# A minibinder on the strands and proline-rich loop of an SH3-like domain

The binder covers a patch of β-strands, where small hydrophobic side chains lie among charged ones, and an adjoining proline-rich loop. This surface belongs to the target, a histone acetyltransferase Rv0428c-like SH3 domain-containing protein from Actinomycetes. The sequence may represent just one domain of it.

Target sequence: MSEPADRPTPAQLLRSVPLGTRIVARYRTAGGFTDALGYLRRREPDICHVETRKGVVAVPLADVVAAKPVPEPPPRRPARSPDSAVPPGA

Starting minibinder, 85 residues: SPEEDREYLRLFINQALAALKGESESMADMIINAYAKEIIDEPGFTPKAVKRIMKDYVRKHPESREFAKQLARKMGVGPEFLDNQ

Computed backbone of the complex, before any changes:
């Protein structure tokens, strides 16, 4: 149980969440900072692997400056049920 | 369908704005950047739809106005439509 003054670091957070958790993380790169939004698929002692829409990225935990779990995207609903093809008044 | 695309867009934008509640500026910047990139790619995305959705959200949650303005800006939508809320 963490105390209010001892917030987990971004790396500690990424080490603690279950695999498959959707997360957003900001990490340092050669060109500045990059944000990754996706699913935590694999975890090594100093790297985590995040599946983003553009593919899986390897994120060194030492470079992470912020991280947060996020909800699943809203579910998509189909435009129309296949069972309602016939209009009632016709 | 256009109506379902717009409804999904509304749910997605509302989810992004809800994820911003209570966050620091630095956390909000990360969340806004990541969500904006995905929202822009939605089939229902138009500036008019975004403005209507965000005005409705900020009317109900006025504390979200500043982050909503930042999200709008990141999506390429001028944030001035929220200045009168």
């Amino acid at each position: 149980m963490s105390e209010p003054a001892d917030r987990p670091t971004p790396a500690q957070l990424l080490r603690s969440v279950p695999l498959g958790t959707r997360i957003v993380a900001r990490y340092r790169t050669a060109g500045g900072f990059t944000d990754a939004l996706g699913y935590l698929r694999r975890r090594e002692p100093d790297i985590c692997h995040v599946e983003t829409r553009k593919g899986v990225v390897a994120v060194p935990l030492a470079d992470v400056v912020a991280a947060k779990p996020v909800p699943e995207p809203p579910p998509r609903r189909p435009a129309r049920s296949p069972d309602s093809a016939v209009p009632p008044g016709a | 369908s256009p109506e379902e695309d717009r409804e999904y867009l509304r749910l997605f934008i509302n989810q992004a704005l809800a994820a911003l509640k209570g966050e620091s500026e630095s956390m909000a910047d990360m969340i806004i950047n990541a969500y904006a990139k995905e929202i822009i790619d939605e089939p229902g995305f138009t500036p008019k739809a975004v403005k209507r959705i965000m005005k409705d959200y900020v009317r109900k949650h006025p504390e979200s106005r500043e982050f909503a303005k930042q999200l709008a800006r990141k999506m390429g939508v001028g944030p001035e439509f929220l200045d009168n809320q």

The binder's first helix follows the target's loop from Pro71 to Arg76, while its second helix crosses the strands. Each trial makes one or more replacements in the working design, the best design up to that point. All structures and binding effects here are model predictions, and experiments might show something different.

## The proline-rich loop and the interface edge

Trial 1 combines L11F in the first helix with E42A in the loop after the second, and predicted binding is weaker. Phe11 rests on the target's Pro74 as leucine did, but Ala42 cannot keep glutamate's salt bridge to the target's Arg76. The binder's Tyr8 also loses its hydrogen bond to the Pro74 backbone, and its Glu38 loses a salt bridge to the target's Arg22. Lost charge pairing is a plausible cause, though the replacements are not tested separately.

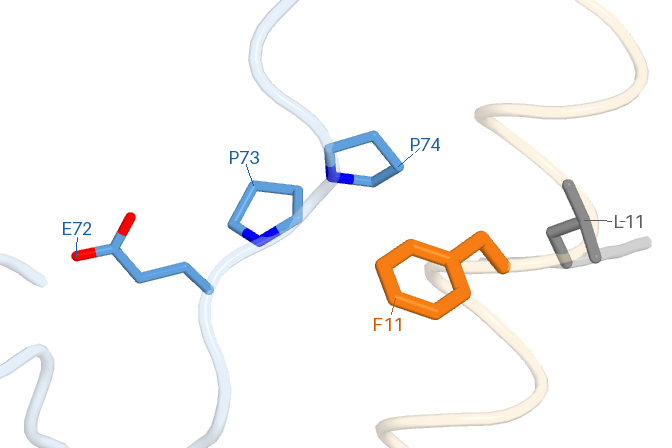
L11F beside the target's Glu72, Pro73 and Pro74, with the old side chain in gray, the new one in orange and target residues in blue. Each close-up shows one of several predicted models, with close polar atoms joined by dashes; the description keeps to bonds found in a majority of the models.

In trial 2, Y8I in the first helix underperforms in silico. Tyrosine lies along the target's Pro74, Pro75 and Arg76 and hydrogen-bonds to the backbone; isoleucine gives up that bond and the Pro75 contact. Aromatic rings fit well against prolines, which may explain why a new salt bridge from the binder's Asp41 to the target's Arg53 does not compensate.

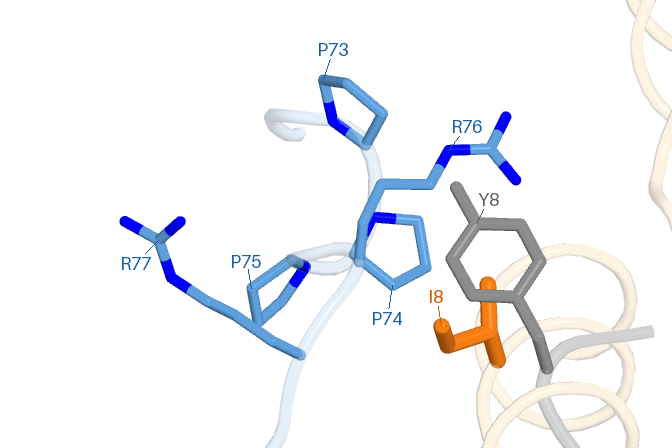
Y8I with the target's loop from Pro73 to Arg77.

Trial 3 introduces S26E, P43A and L71F, a set computed to be favorable. In the second helix, Glu26 grazes the target's Arg26 and Val65, where serine had no lasting contact. Ala43 loses proline's faint touch on the target's Arg76, and binder position 71, in the fourth helix, stays off the target. These contacts do not explain the gain. The binder's Ala34 leaves the target's Leu37, and Tyr8 again loses its hydrogen bond, so that bond appears dispensable. All three replacements enter the working design.

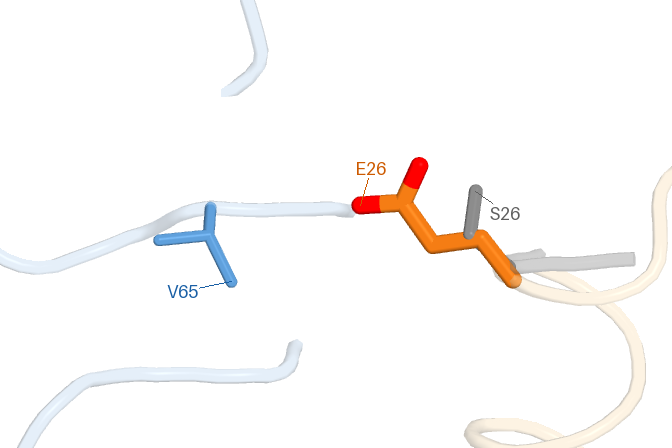
S26E near the target's Val65.

## Aromatic residues between the loop and the strands

With F12W and Y35F in trial 4, predicted binding is much weaker. In the first helix, Trp12 keeps phenylalanine's contact with the target's Pro74. In the second, the ring at position 35 sheds its hydroxyl and shifts from the target's Leu37 to Val70. The binder's Glu42 also loses its salt bridge to the target's Arg76. The altered rings may seat the helices less well, but either could be responsible.

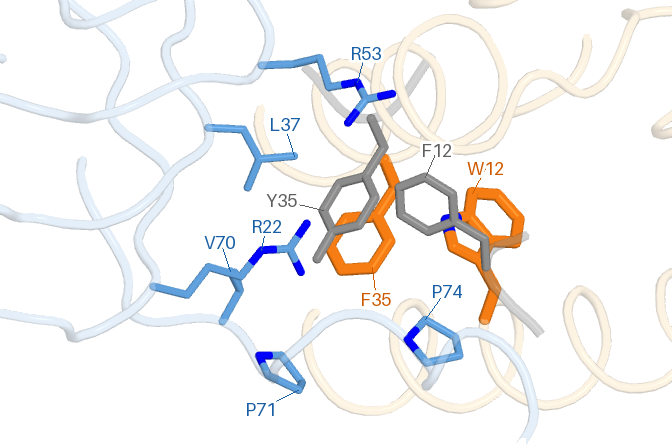
Y35F and F12W among the target's Arg22, Leu37, Val70 and Pro74.

Trial 5 makes the single replacement F12Y, which outperforms the working design in silico. The ring still covers the target's Pro74, now also meets Pro73, and gains a hydrogen bond to the target's Arg22. The binder's Ala34 returns to the target's Leu37. Tyrosine seems to suit this spot by offering a flat face to the prolines and a polar tip to the arginine. Tyr12 is carried forward.

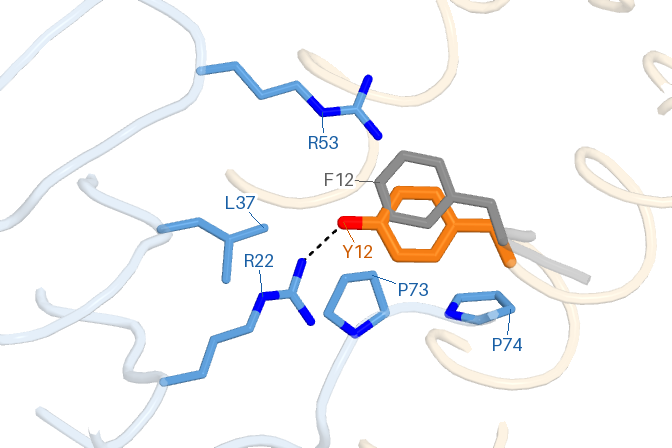
F12Y with the target's Arg22, Pro73 and Pro74.

The pair in trial 6, Y35I and E42W, is computed to be strongly unfavorable. Ile35 contacts the target's Pro71, whereas tyrosine lay against Leu37. Trp42 leans on the target's Pro74, giving up the salt bridges that glutamate makes with Arg53 and Arg76. Hydrogen bonds also disappear from the binder's Gln15 to the target's Arg22 and Glu72, and from the binder's Asn33 to the target's Asp35. The new hydrophobic contacts appear to be a poor exchange for this polar network.

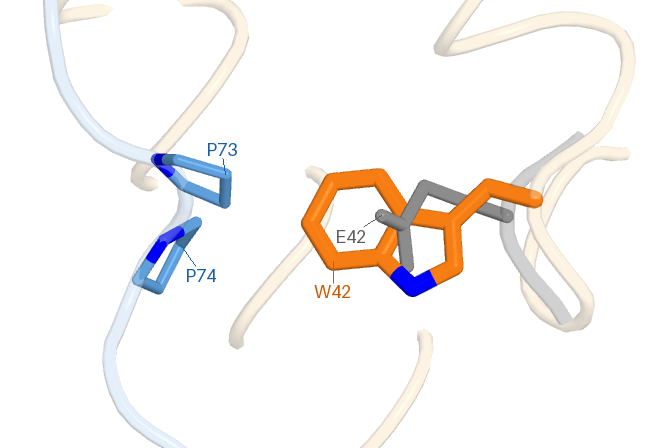
E42W near the target's Pro73 and Pro74, with the old binder laid onto the new pose.

## The strand face and its arginines

Trial 7 changes the second helix with M30I and N33R, and the design underperforms by a wide margin in silico. Flexible Met30 spreads over the target's Val24, Ala25, Arg26, Ala66 and Ala67, while the shorter, branched isoleucine reaches only Val24 and Arg26. Arg33 turns asparagine's hydrogen bond with the target's Asp35 into a salt bridge, but brings positive charge close to the target's Arg26. Reduced packing and repulsion may both contribute.

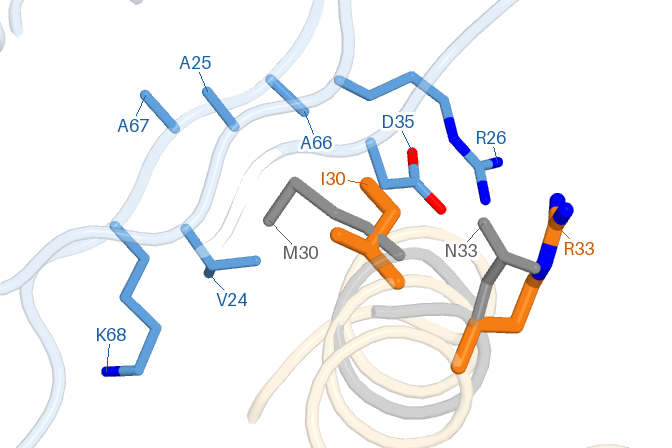
M30I and N33R over the target's Val24, Arg26, Asp35 and Ala66.

Predicted binding is weaker in trial 8, which pairs E7K with E38Q. Binder position 7, in the first helix, makes no stable target contact with either side chain. In the second helix, Gln38 preserves glutamate's packing against the target's Leu37 and Arg53 but loses the salt bridges to Arg22 and Arg53. Since the shape hardly changes, the missing charge is the likely cause, although E7K may play a part.

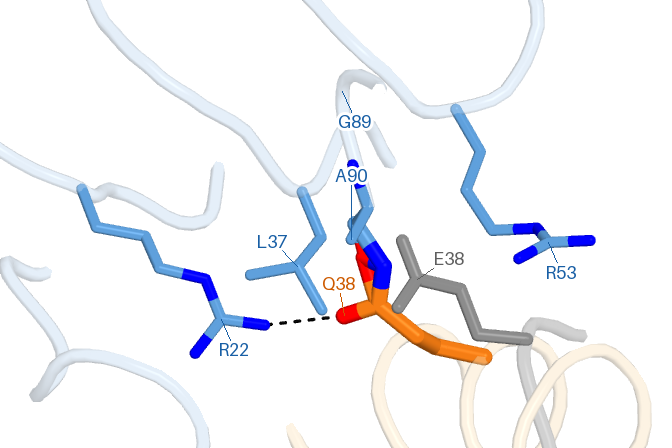
E38Q beside the target's Arg22, Leu37 and Arg53.

Trial 9 tests E38Y alone, and it is computed to be highly unfavorable. Tyrosine retains the contact with the target's Leu37 but none of glutamate's pairing with Arg22 and Arg53. Other contacts rearrange: for example, the binder's Gln15 loses its hydrogen bond to the target's Arg22, while the binder's Asp5 and Glu23 gain salt bridges to the target's Arg76 and Arg7, respectively. The penalty exceeds that of the glutamine variant, suggesting that bulk adds to the cost of losing the charge.

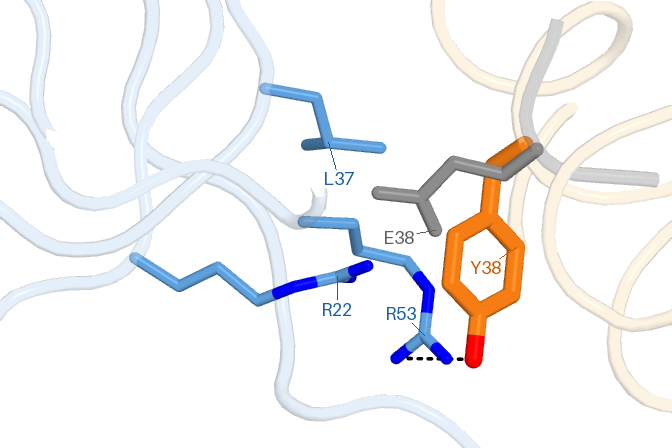
E38Y with the target's Arg22, Leu37 and Arg53.

In trial 10, E38Y comes with L11E and M27I, and predicted binding is far weaker. Glu11 still meets the target's Pro74, though a carboxylate is a less natural partner for proline than leucine is. In the second helix, Ile27 only brushes the target's Ala66 and Lys68, whereas methionine lay against Lys68. Tyr38 touches the target's Arg53 but forms no salt bridges. Because E38Y is so costly alone, the effects of its companions remain unclear.

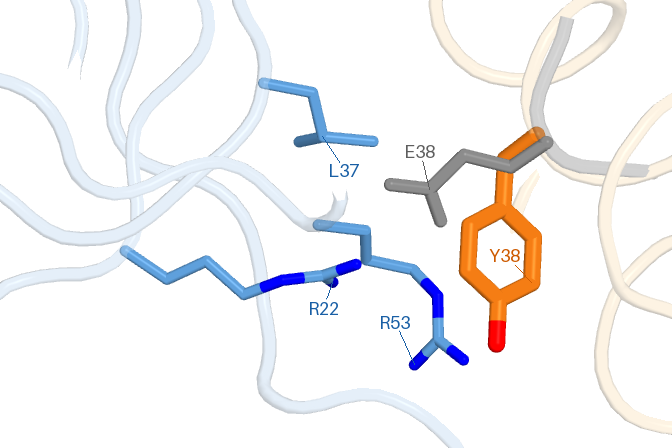
E38Y in trial 10, surrounded by the target's Arg22, Leu37 and Arg53.

E7F and A34R, the replacements of trial 11, underperform severely in silico. The binder cannot be placed reliably on the target, so there are no new contacts to interpret. In the working design, Glu7 has no stable target partner, and Ala34 of the second helix sits against the target's Leu37. A long, positive side chain may fit poorly in that space near the target's arginines, but this is conjecture.

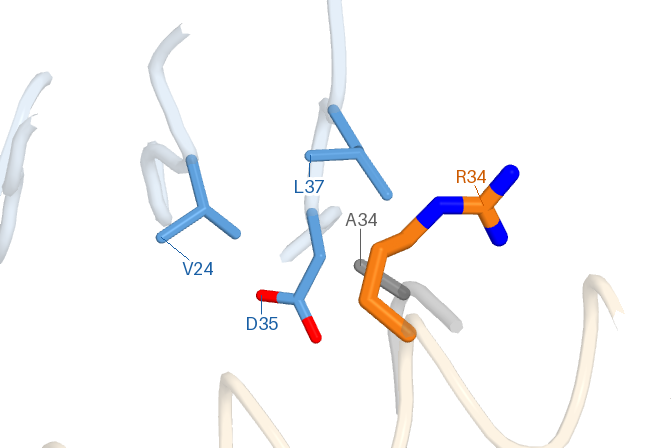
A34R with the target's Val24, Asp35 and Leu37.

## The first helix along the target's loop

Trial 12 brings together E4R, Y8E and L11M, which are computed to be very unfavorable. Arg4 replaces a salt bridge to the target's Arg77 with a close approach of like charges. Glu8 retains contact with the target's Arg76 but loses tyrosine's hold on Pro74 and Pro75, while Met11 meets Pro74 as leucine did. The result fits a preference for a ring at binder position 8, though the charge reversal could matter as much.

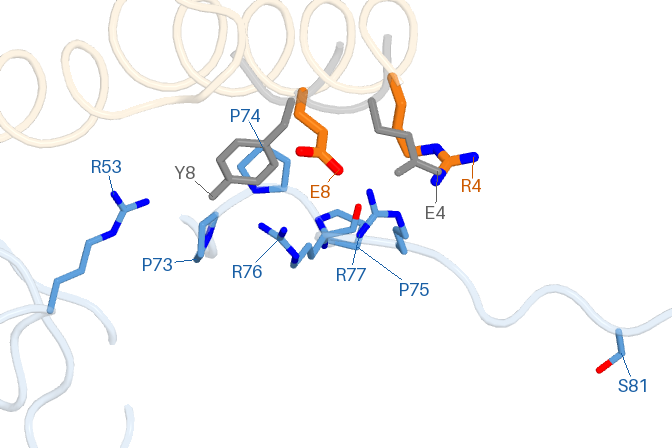
Y8E and E4R along the target's Pro74, Pro75, Arg76 and Arg77.

For E4G and Y12E in trial 13, predicted binding is much weaker. Gly4 has no side chain to pair with the target's Arg77, and glycine tends to destabilize helices. Glu12 only skims the target's Arg22 and Pro74, losing tyrosine's hydrogen bond and proline packing. The binder's Glu38 also loses its salt bridge to Arg22. Simply placing an acid near an arginine does not seem to substitute for a well-fitted ring.

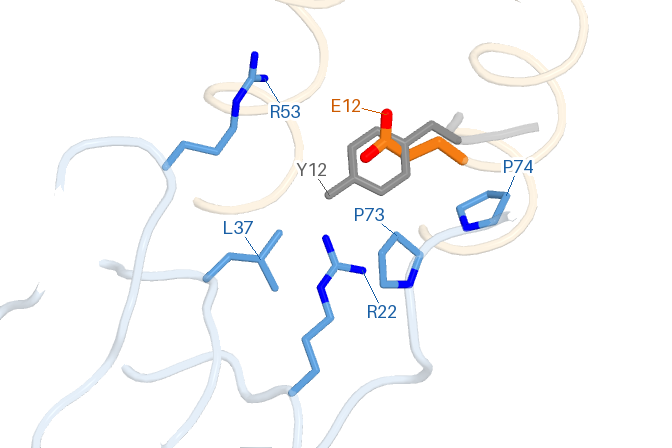
Y12E near the target's Arg22, Pro73 and Pro74.

## Around the target's Val65 to Lys68 strand

Trial 14, with A19V and E26F, outperforms the working design in silico. In the first helix, Ala19 scarcely reaches the target's Lys68, whereas valine settles against Lys68 and Pro71. Phe26 covers the target's Val65 and Ala66, which glutamate only grazed. Fuller nonpolar packing plausibly explains the gain, even though the binder's Met30 loses contact with the target's Ala67. Both replacements are kept.

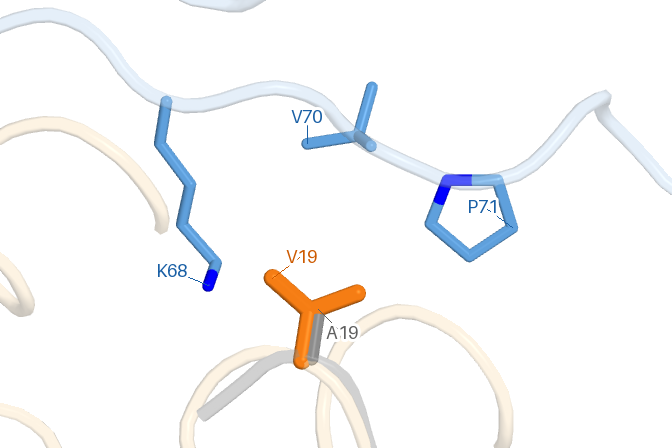
A19V beside the target's Lys68, Val70 and Pro71.

Trial 15 makes E23Q in the loop between the first two helices, leaving predicted binding essentially unchanged. Glutamine loses the salt bridge to the target's Lys68 but still lies against that residue, and the binder's Tyr35 gains contact with the target's Val70. This charge pair appears to contribute little, as is common for salt bridges exposed to water. The working design retains Glu23.

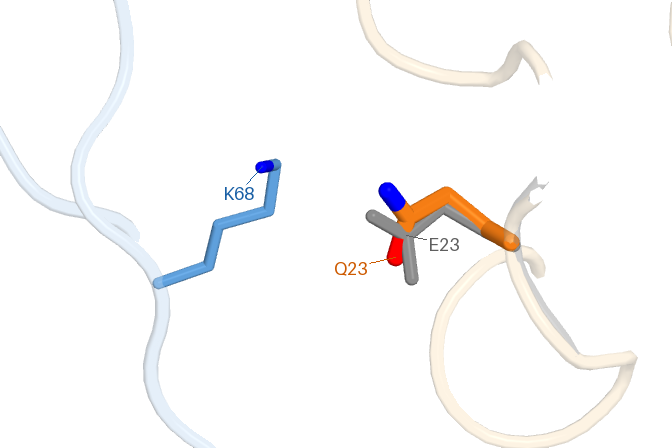
E23Q next to the target's Lys68.

F26Q, in trial 16, is computed to be about neutral. Glutamine makes only glancing contact with the target's Val65, in place of the ring's packing on Val65 and Ala66, while the binder's Met30 regains the target's Ala67. The ring thus seems optional, which hints that Val19, or removal of the Glu26 charge, mattered more in trial 14. Phe26 stays.

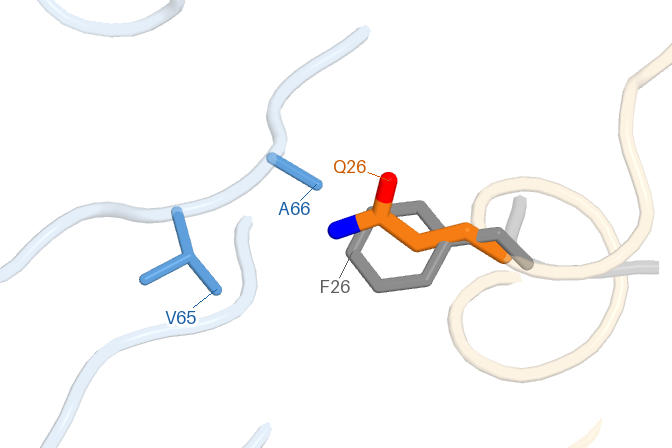
F26Q over the target's Val65 and Ala66.

Trial 17 places D29S, M30Q and E38I along the second helix, and the design greatly underperforms in silico. Ser29 reduces a salt bridge with the target's Arg26 to a hydrogen bond. Gln30 keeps methionine's packing partners and adds hydrogen bonds to the backbone of the target's Val24 and Ala66. Ile38 touches the target's Leu37 but abandons Arg22 and Arg53. Losing Glu38 is again a likely cause, although the other replacements may share the cost.

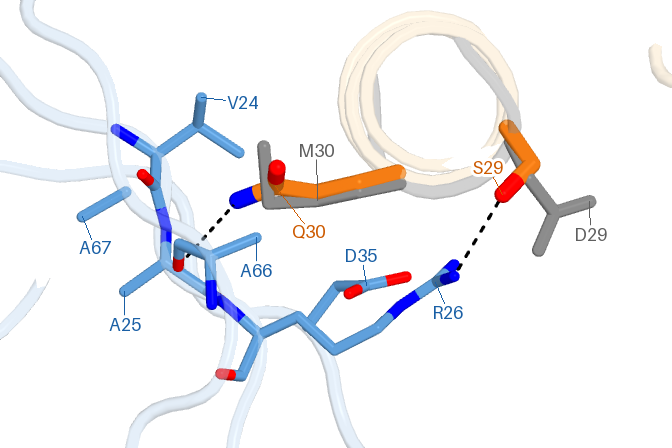
M30Q and D29S with the target's Val24, Arg26, Asp35 and Ala66.

## The interface as a whole

The best design is the one from trial 14. It differs from the start by F12Y, A19V, S26F, P43A and L71F, its predicted binding is much stronger, and its interface is modelled with confidence.

Final sequence: SPEEDREYLRLYINQALAVLKGESEFMADMIINAYAKEIIDEAGFTPKAVKRIMKDYVRKHPESREFAKQFARKMGVGPEFLDNQ

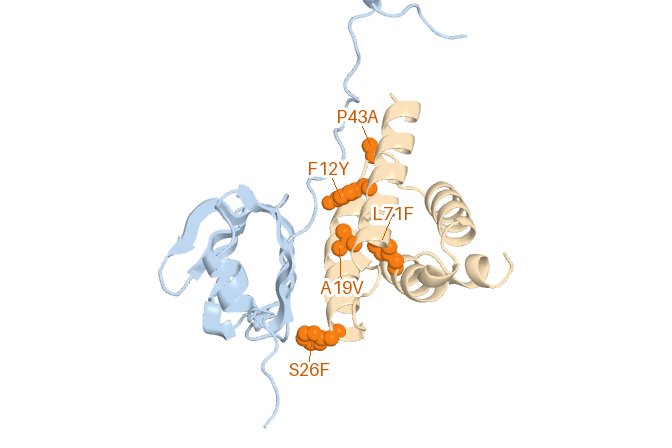
The final complex, with the target in pale blue, the binder in pale orange and side chains that differ from the start as orange spheres.

Along the target's proline-rich loop, the predictions favor tyrosines at binder positions 8 and 12, with Tyr12 and Gln15 hydrogen-bonding to the target's Arg22. On the strand face, they most clearly favor glutamate at binder position 38, paired with the target's Arg22 and Arg53.

Evidence from combined replacements is less certain. On the binder, it supports acids at positions 4, 29 and 42, flexible Met30, neutral polar Asn33, small Ala34, aromatic Tyr35 and compact hydrophobic Val19. Positions 23 and 26 each tolerate glutamine.

The predictions argue against removing the charge at binder position 38, stripping away the rings that cover the target's prolines, and bringing positive side chains close to the target's arginines.